The starting design is a 69-residue minibinder, modelled with an N-terminal loop and two helices lying against its target, the outer membrane lipoprotein carrier protein LolA from Cetobacterium. All structures and binding outcomes here are computer predictions, not measurements.

Target sequence: MIKKIAMFLLIGTSIFASPNRISDIKDIYSTVKETVYLNGEKKVKEYKIEYISPDYLRKEVISPNVNKGEIFQYENEKSLVYIPLFDEVSENNGEDVSNFLSIIKDLKNKDQNDKNFKDNYYLQKVKELKYKDTYRIKIKEYKKVDGYLLPIKMEIFESESKVADLDLKDTKVNSDLKRKELKK

Starting binder: MRENRWSGLRGKRRILINQYKKLQRRARRLIREIENTGDDEERERLEEELEETYRTMRRTEEMLEILFG

Structure prediction before any mutation:
């Protein structure tokens, strides 16, 4: 009798439970195909990203060959780069702060602190994000990955010009990623 | 050419140019060391390092041309 009542309550709770929230994600692994639009040309890059909450992002370039093995890593408020050709680590003081890390942090913050975002995101009604007042990010496709709803296809606009397409492949969530040392 | 800040190419160019300048300074230093050494084994080692430095400089030039040409 008591076991049957408890099972009924658990079933009822599951029926009304919210989906896994993106603000609770501990880590993300993905392979990214990025198409960059520059001077009327398209340049395609492929890279792996590894995010570990709250502030770690590692990007390792898979292609093109001229850039293969380059590593961009953000950790402890420092952006570092390793280029195999030079076999040394440099500070990345340029504009190439990890945009993925900033987007992930923005999404997690909105999921925690913006009711309108929460009410619309999990229904896949969020079609556009503004980022750094400079970029508009159009979400073209969502996918549920390991129980978490993620944008997996996005278009990036600066002003009215498209500057990039992003396609996420082989994505994993909460796979117990470990922080890696940058070469040396 | 027009700028695409999302790509991070401006920062990448700066890194490559700075590394190229470092390689130039290294090459000049190695040339002086080669001229001043009296040891044949040390000279050979330094000449190998200089050749590698020139090779890396050429690859850096190629990367700059491919990416920013």
């Amino acid at each position: 009798m008591i076991k049957k009542i408890a099972m009924f309550l658990l079933i009822g709770t599951s029926i009304f439970a919210s989906p896994n929230r993106i603000s609770d994600i501990k880590d993300i692994y993905s392979t990214v195909k990025e198409t960059v639009y520059l001077n009327g040309e398209k340049k395609v890059k492929e890279y792996k990203i590894e995010y570990i909450s709250p502030d770690y992002l590692r990007k390792e370039v898979i292609s093109p060959n001229v850039n293969k093995g380059e590593i961009f890593q953000y950790e402890n408020e420092k952006s570092l780069v390793y280029i195999p050709l030079f076999d040394e680590v440099s500070e990345n003081n340029g504009e190439d702060v990890s945009n993925f890390l900033s987007i992930i942090k923005d999404l997690k913050n909105k999921d925690q602190n913006d009711k309108n975002f929460k009410d619309n995101y999990y229904l896949q009604k969020v079609k556009e994000l503004k980022y750094k007042d400079t970029y508009r990010i159009k979400i073209k496709e969502y996918k549920k990955v390991d129980g978490y709803l993620l944008p997996i296809k996005m278009e990036i606009f600066e002003s009215e010009s498209k500057v990039a397409d992003l396609d996420l492949k082989d994505t994993k969530v909460n796979s117990d990623l470990k922080r890696k040392e940058l070469k040396k | 050419m027009r700028e695409n800040r999302w790509s991070g190419l401006r920062g990448k160019r700066r890194i490559l140019i700075n590394q190229y300048k470092k390689l130039q300074r290294r090459a000049r230093r190695l040339i002086r060391e080669i001229e001043n050494t009296g040891d044949d084994e040390e000279r050979e080692r330094l000449e190998e390092e200089l050749e590698e430095t020139y090779r890396t400089m050429r690859r850096t030039e190629e990367m700059l041309e491919i990416l920013f040409g």

Residues belong to the binder unless marked as the target's. In the loop, Asn4 hydrogen-bonds to the backbone of target Tyr37 and Val163, while Trp6 nestles among target Ile103, Tyr135, Ile156, Val163 and Ala164. On helix 1, Lys12 pairs with target Glu70, and Leu16 and Gln19 meet target Phe86. On helix 2, Thr56, Arg59 and Thr60 cover target Leu85 and Phe86, and Met63 and Ile66 rest against target Val66.

## Step 1: positions 2, 3 and 10

Placed in the starting design, our first incumbent (the best design so far), p.Arg2Lys + p.Glu3Leu + p.Arg10Glu seems inconsequential for predicted binding and is not kept. Loop positions 2 and 3 at most graze the target, and position 10 on helix 1 finds no steady partner with either charge.

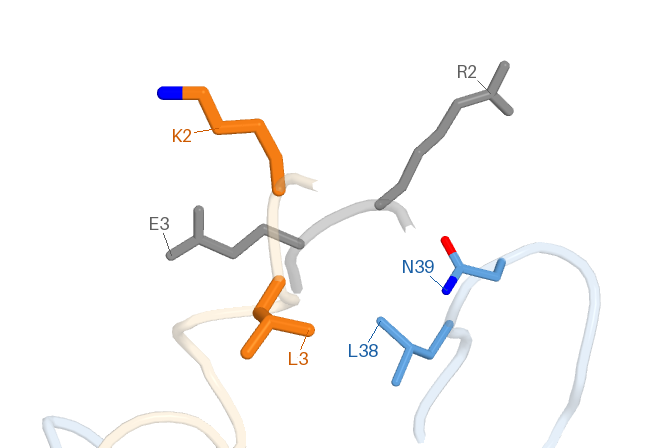
The changes p.Arg2Lys + p.Glu3Leu near target Leu38 and Asn39, with old side chains gray, new ones orange and target residues blue. Here and below, any dashes link polar atoms that lie close in one sampled model; some don't hold up in repeat predictions, and the text doesn't count them.

## Step 2: positions 2 and 5

With p.Arg2Lys + p.Arg5Glu, the binder is predicted to bind less readily. Loop residue Arg5 brushes target Tyr135 and Glu158, whereas Glu5 brushes only the tyrosine. Repulsion between the glutamates is plausible, though this change is not tested alone.

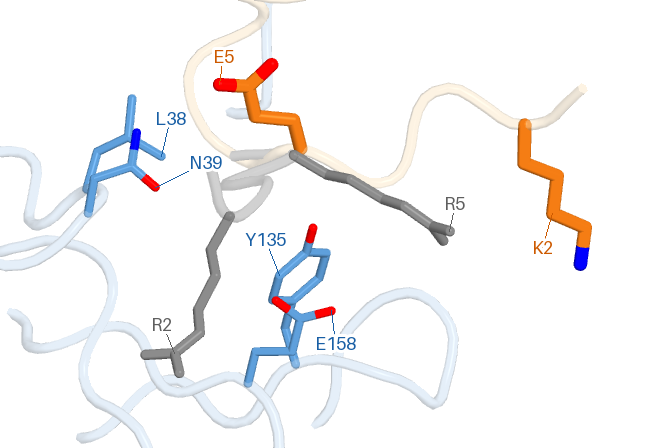
The changes p.Arg2Lys + p.Arg5Glu with target Leu38, Asn39, Tyr135 and Glu158.

## Step 3: positions 2, 21 and 59

Relative to the incumbent, p.Arg2Lys + p.Lys21Phe + p.Arg59Lys is expected to be neutral for binding and is set aside. Position 2 stays peripheral, position 21 on helix 1 stays outside the interface, and Lys59 leans on target Leu85 as arginine does.

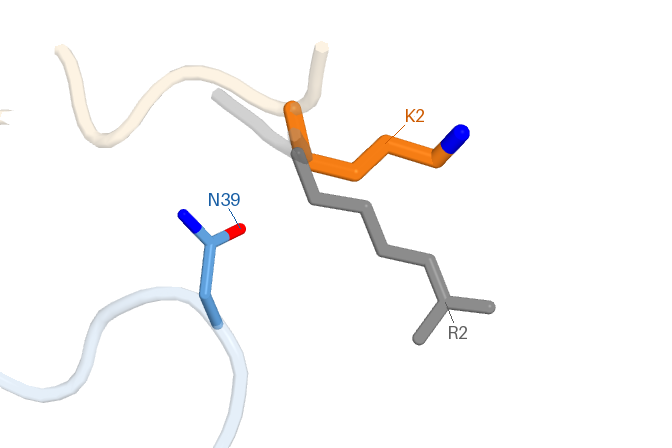
The change p.Arg2Lys beside target Asn39.

## Step 4: positions 56 and 66

For p.Thr56Gly + p.Ile66Val, the predicted effect on binding is unfavorable. Both shorten helix 2 residues that touch the target, at its Leu85 and Phe86 and at its Val66 respectively. Glycine may also loosen the helix, but the variant cannot be placed reliably, so its contacts are unknown.

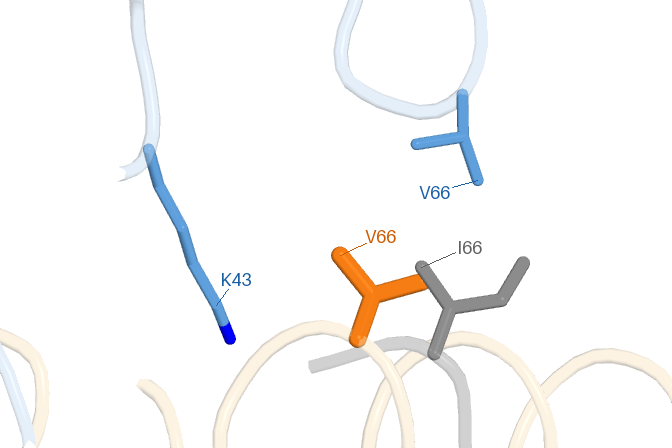
The change p.Ile66Val with target Lys43 and Val66.

## Step 5: positions 63 and 68

In the incumbent, p.Met63Lys + p.Phe68Leu appears favorable to predicted binding, and both changes carry forward. Where Met63 simply rests on target Val66, Lys63 hydrogen-bonds to that residue's backbone, forms a salt bridge with target Glu70 and lies along target Ile83 and Leu85. Lysine's hydrocarbon stem and charged tip seem suited to this mixed surface. In the tail, Leu68 reaches target Lys43 and Pro64 where Phe68 has no steady partner, so either change could be responsible.

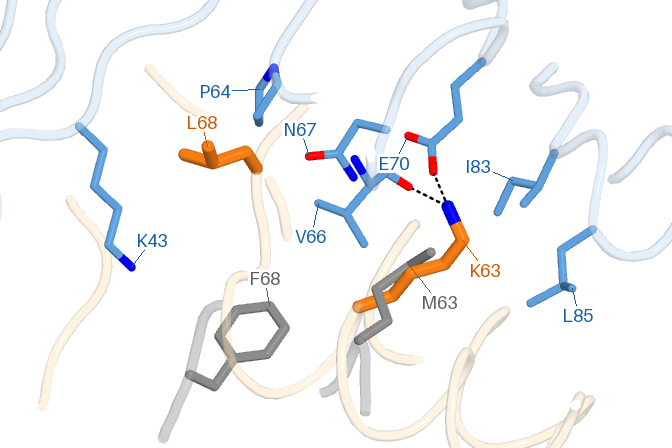
The changes p.Met63Lys + p.Phe68Leu among target Lys43, Pro64, Val66, Glu70, Ile83 and Leu85.

## Step 6: positions 15 and 56

Given p.Ile15Thr + p.Thr56Glu, the binder is expected to bind far less readily. In the incumbent, Ile15 on helix 1 touches target Val81 and Ser90, and Thr56 touches target Leu85. Added polarity and charge may suit these largely nonpolar spots poorly, although no trustworthy pose emerges to show it.

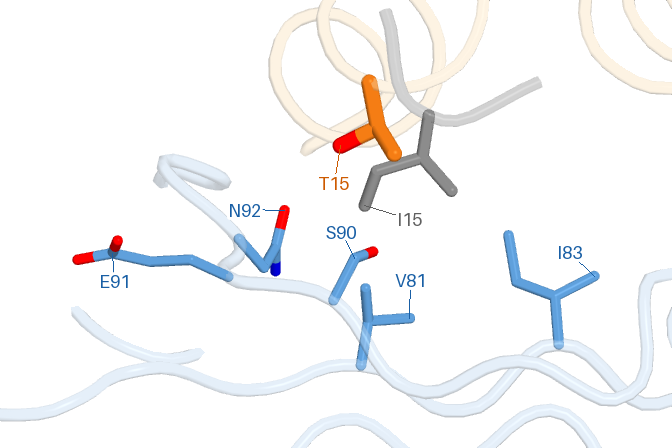
The change p.Ile15Thr near target Val81, Ile83 and Ser90.

## Step 7: positions 9, 56 and 66

Compared with the incumbent, p.Leu9Glu + p.Thr56Ile + p.Ile66Thr is predicted to benefit binding and is adopted. On helix 1, Leu9 only skims target Glu95, while Glu9 forms a salt bridge with target Lys45. Ile56 extends its position's contact from target Leu85 to Phe86, a natural hydrophobic match. Thr66 keeps isoleucine's contacts and adds a hydrogen bond to target Asn67. The three contributions cannot be separated.

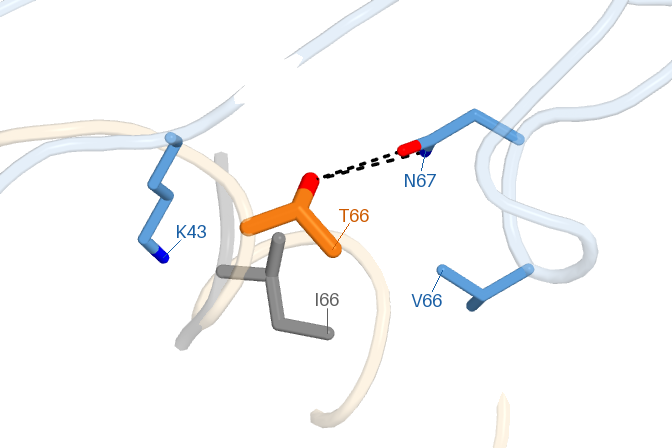
The change p.Ile66Thr with target Lys43, Val66 and Asn67.

## Step 8: positions 2, 15 and 59

The computed effect of p.Arg2Val + p.Ile15Arg + p.Arg59Tyr on binding is strongly unfavorable. The binder sits differently: Arg15 loses isoleucine's hold on target Val81 and Ser90, position 59 moves from target Leu85 to Asn92, and Val2 has no steady partner. A long, charged residue may fit poorly at position 15.

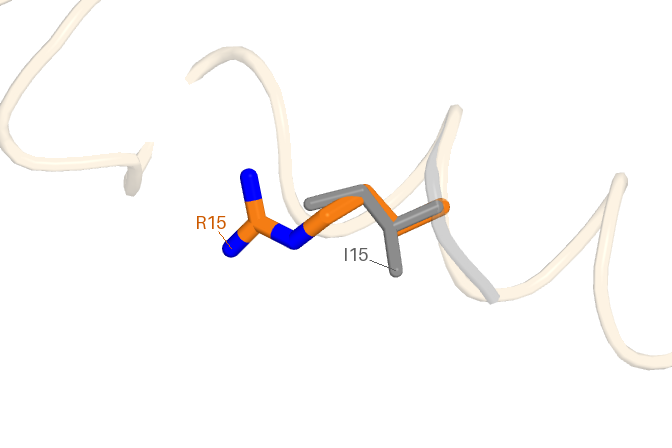
The change p.Ile15Arg, with the old binder laid onto the new pose and no target residue close enough to draw.

## Step 9: positions 4, 62 and 67

It seems that p.Asn4Met + p.Glu62Phe + p.Leu67Glu is highly unfavorable to predicted binding. Met4 loses asparagine's hydrogen bonds to the target backbone, and Phe62 on helix 2 finds no partner. In the tail, Glu67 hydrogen-bonds to target Asn67 but approaches the like charge of target Glu70. Lost anchoring and repulsion may both contribute.

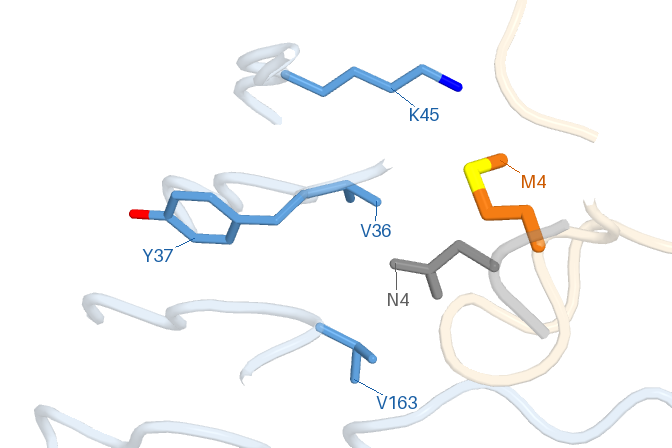
The change p.Asn4Met with target Val36, Tyr37 and Val163.

## Step 10: positions 10 and 60

Carrying p.Arg10Lys + p.Thr60Gln, the binder is predicted to bind much less readily. In this incumbent, Arg10 forms a salt bridge with target Glu95, and Thr60 sits against target Phe86. Lysine preserves the charge, while the longer glutamine might crowd the ring, but without a dependable pose this remains conjecture.

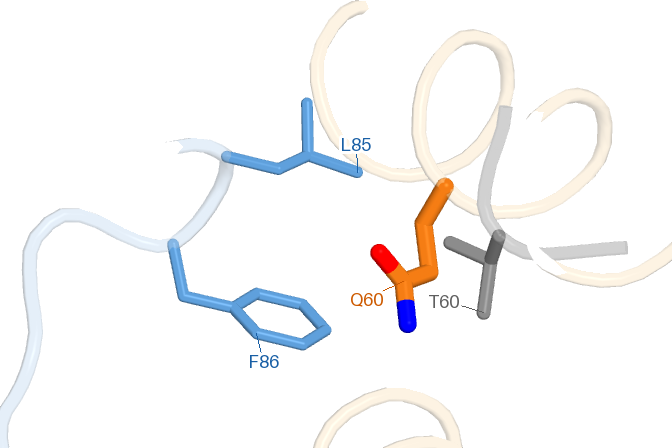
The change p.Thr60Gln beside target Leu85 and Phe86.

## Step 11: positions 19, 56 and 67

Against the incumbent, p.Gln19Val + p.Ile56Val + p.Leu67Lys is expected to be very detrimental to binding. Both valines still meet target Phe86, but Val19 cannot make glutamine's hydrogen bond to target Glu88. Position 67 remains marginal. These differences do not clearly explain so large a drop.

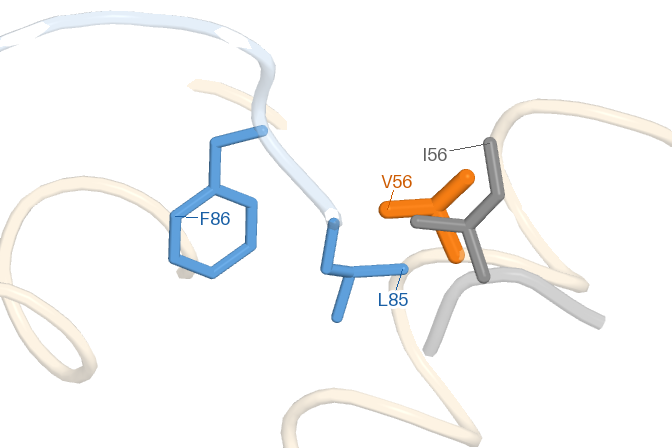
The change p.Ile56Val beside target Leu85 and Phe86.

## Step 12: positions 2, 3 and 65

For p.Arg2Trp + p.Glu3Val + p.Glu65Trp, the modelled effect on binding is unfavorable. Positions 2 and 3 still only graze target Leu38, and Met1 loses contact with it. On helix 2, Trp65 lacks the backbone hydrogen bond that Glu65 makes to target Lys43. The added hydrophobic surface finds nothing to settle against.

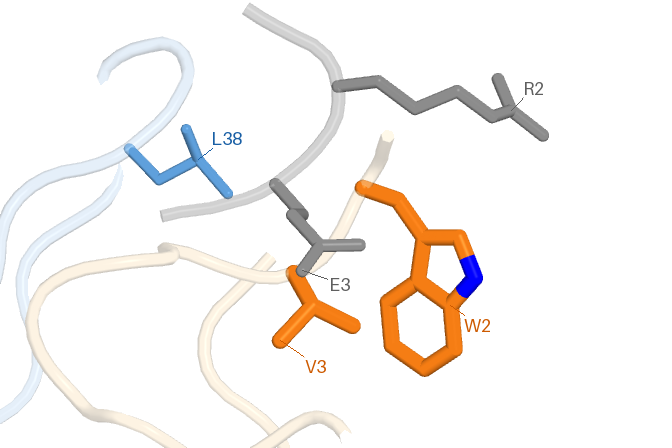
The changes p.Arg2Trp + p.Glu3Val near target Leu38.

## Step 13: positions 1, 4 and 10

Placed in the incumbent, p.Met1Tyr + p.Asn4Phe + p.Arg10Gln appears unfavorable to predicted binding. Tyr1 gives up methionine's contacts, and Gln10 loses the salt bridge to target Glu95. Phe4 touches target Val36 and Val163 but cannot reproduce asparagine's hydrogen bonds, again suggesting that the amide matters.

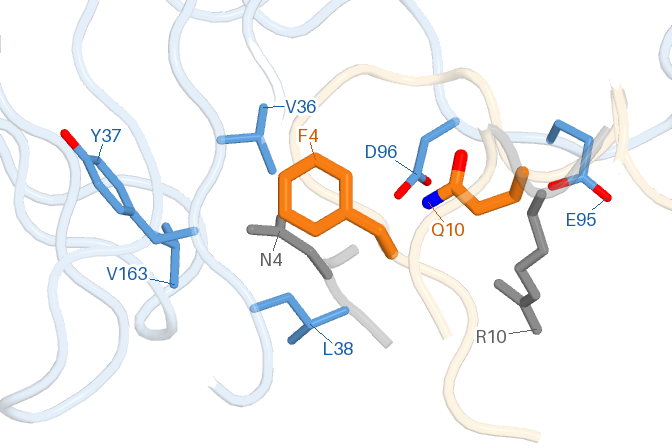
The changes p.Asn4Phe + p.Arg10Gln with target Val36, Tyr37, Glu95, Asp96 and Val163.

## Step 14: positions 63, 66 and 67

With p.Lys63Ile + p.Thr66Ile + p.Leu67Asp, the binder is expected to bind less readily. Ile63 retains only the contact with target Leu85, and Ile66 loses hydrogen bonds to target Lys43 and Asn67. A new salt bridge from Asp67 to target Lys45 apparently fails to compensate.

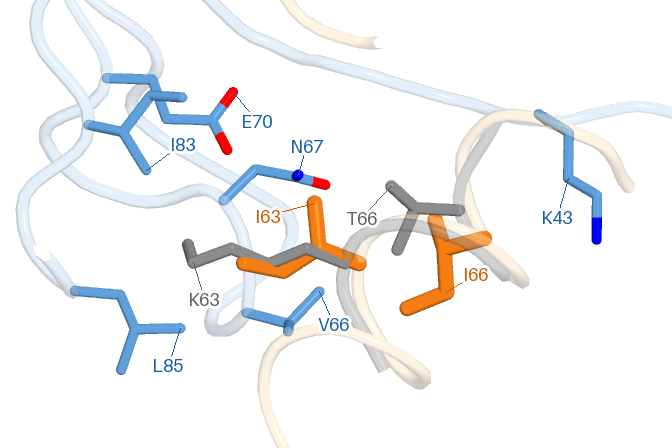
The changes p.Lys63Ile + p.Thr66Ile among target Lys43, Val66, Asn67, Glu70 and Leu85.

## Step 15: positions 12, 66 and 69

Relative to the incumbent, p.Lys12Tyr + p.Thr66Trp + p.Gly69Val is predicted to benefit binding and carries forward. Tyr12 trades lysine's salt bridge for hydrogen bonds to target Asn67 and Glu70, and lies against target Glu70, Phe72 and Ile83. Trp66 gives up threonine's bond to target Asn67 but spreads over target Lys43, Lys45, Pro64 and Val66. Terminal Val69 has no lasting contact, so broader aromatic packing is a plausible, though not isolated, cause.

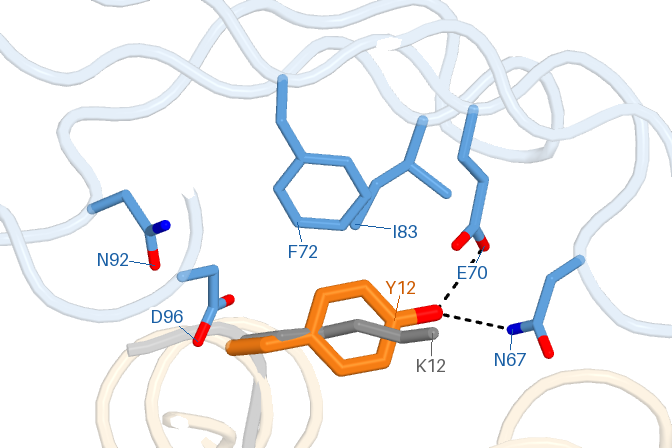
The change p.Lys12Tyr with target Asn67, Glu70, Phe72, Ile83 and Asn92.

## Step 16: positions 63, 66 and 68

The predicted effect of p.Lys63Met + p.Trp66Thr + p.Leu68Phe on binding is neutral, so the incumbent stays. Met63 makes only glancing contacts, and Thr66 keeps just a backbone hydrogen bond to target Lys43. However, Phe68 lies across target Val36 to Leu38 and Glu41 to Lys43, whereas the incumbent's Leu68 hardly reaches the target. Gains may offset losses.

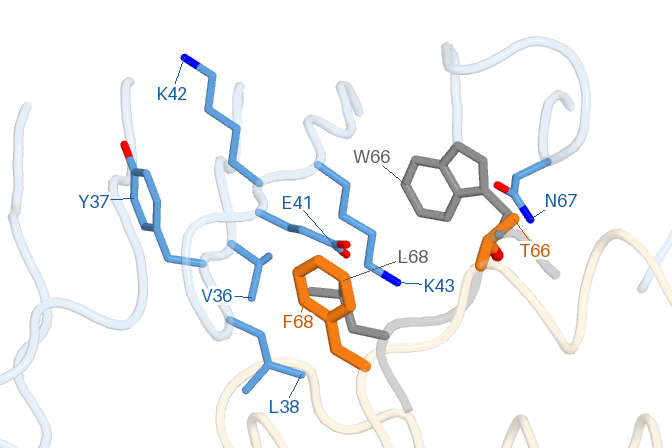
The changes p.Trp66Thr + p.Leu68Phe with target Val36, Tyr37, Leu38, Lys43 and Asn67.

## Step 17: positions 59 and 63

It seems that p.Arg59Val + p.Lys63Tyr is unfavorable to predicted binding. Both positions still touch target Leu85, and Tyr63 keeps the hydrogen bond to the backbone of target Val66, although Trp66 loses contact with that residue. The salt bridge to target Glu70 disappears, which may account for part of the decline.

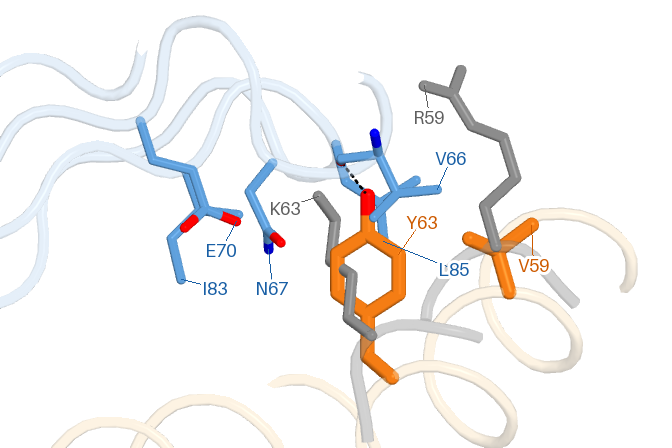
The changes p.Arg59Val + p.Lys63Tyr with target Val66, Glu70 and Leu85.

## What LolA asks of a binder

The best design is that of step 15, which also inherits changes from steps 5 and 7 and is predicted to bind far better than the start. Its net difference is p.Leu9Glu + p.Lys12Tyr + p.Thr56Ile + p.Met63Lys + p.Ile66Trp + p.Phe68Leu + p.Gly69Val.

Final binder: MRENRWSGERGYRRILINQYKKLQRRARRLIREIENTGDDEERERLEEELEETYRIMRRTEEKLEWLLV

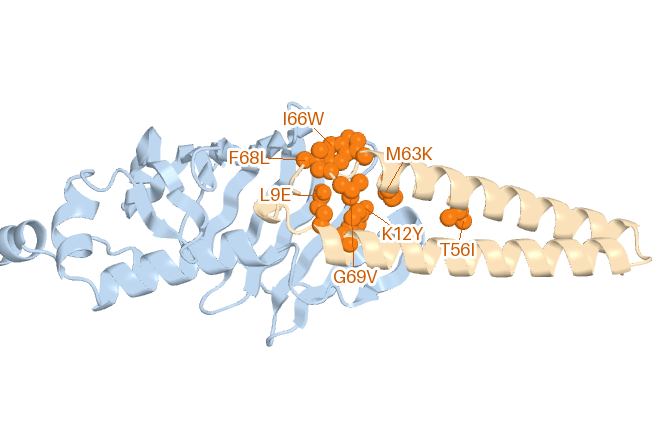
The final complex, with the target pale blue, the binder pale orange and side chains that differ from the start as orange spheres.

Because the changes come in groups, preferences at single positions are inferences. In the loop, the predictions favor Asn4, whose amide bonds to the target backbone. Trp6 fills a largely hydrophobic site, though it is never varied.

Around target Leu85 and Phe86, they favor a close cover of Leu16, Ile56 and Thr60, with arginine or lysine at 59 and Gln19 reaching target Glu88. Nonpolar Ile15 is preferred nearby. Near target Glu70, they favor side chains that combine packing with polar bonds, namely Tyr12 and Lys63. Acidic Glu9 and aromatic Trp66 both engage target Lys45. Met63 with Thr66 does about as well when Phe68 accompanies them.

The predictions disfavor combinations that put hydrophobic residues at 4, polar or charged ones at 15, glycine or glutamate at 56, glutamine at 60, or acids near the target's own acids. They show no reward for hydrophobic bulk at peripheral positions such as 2, 3 and 21.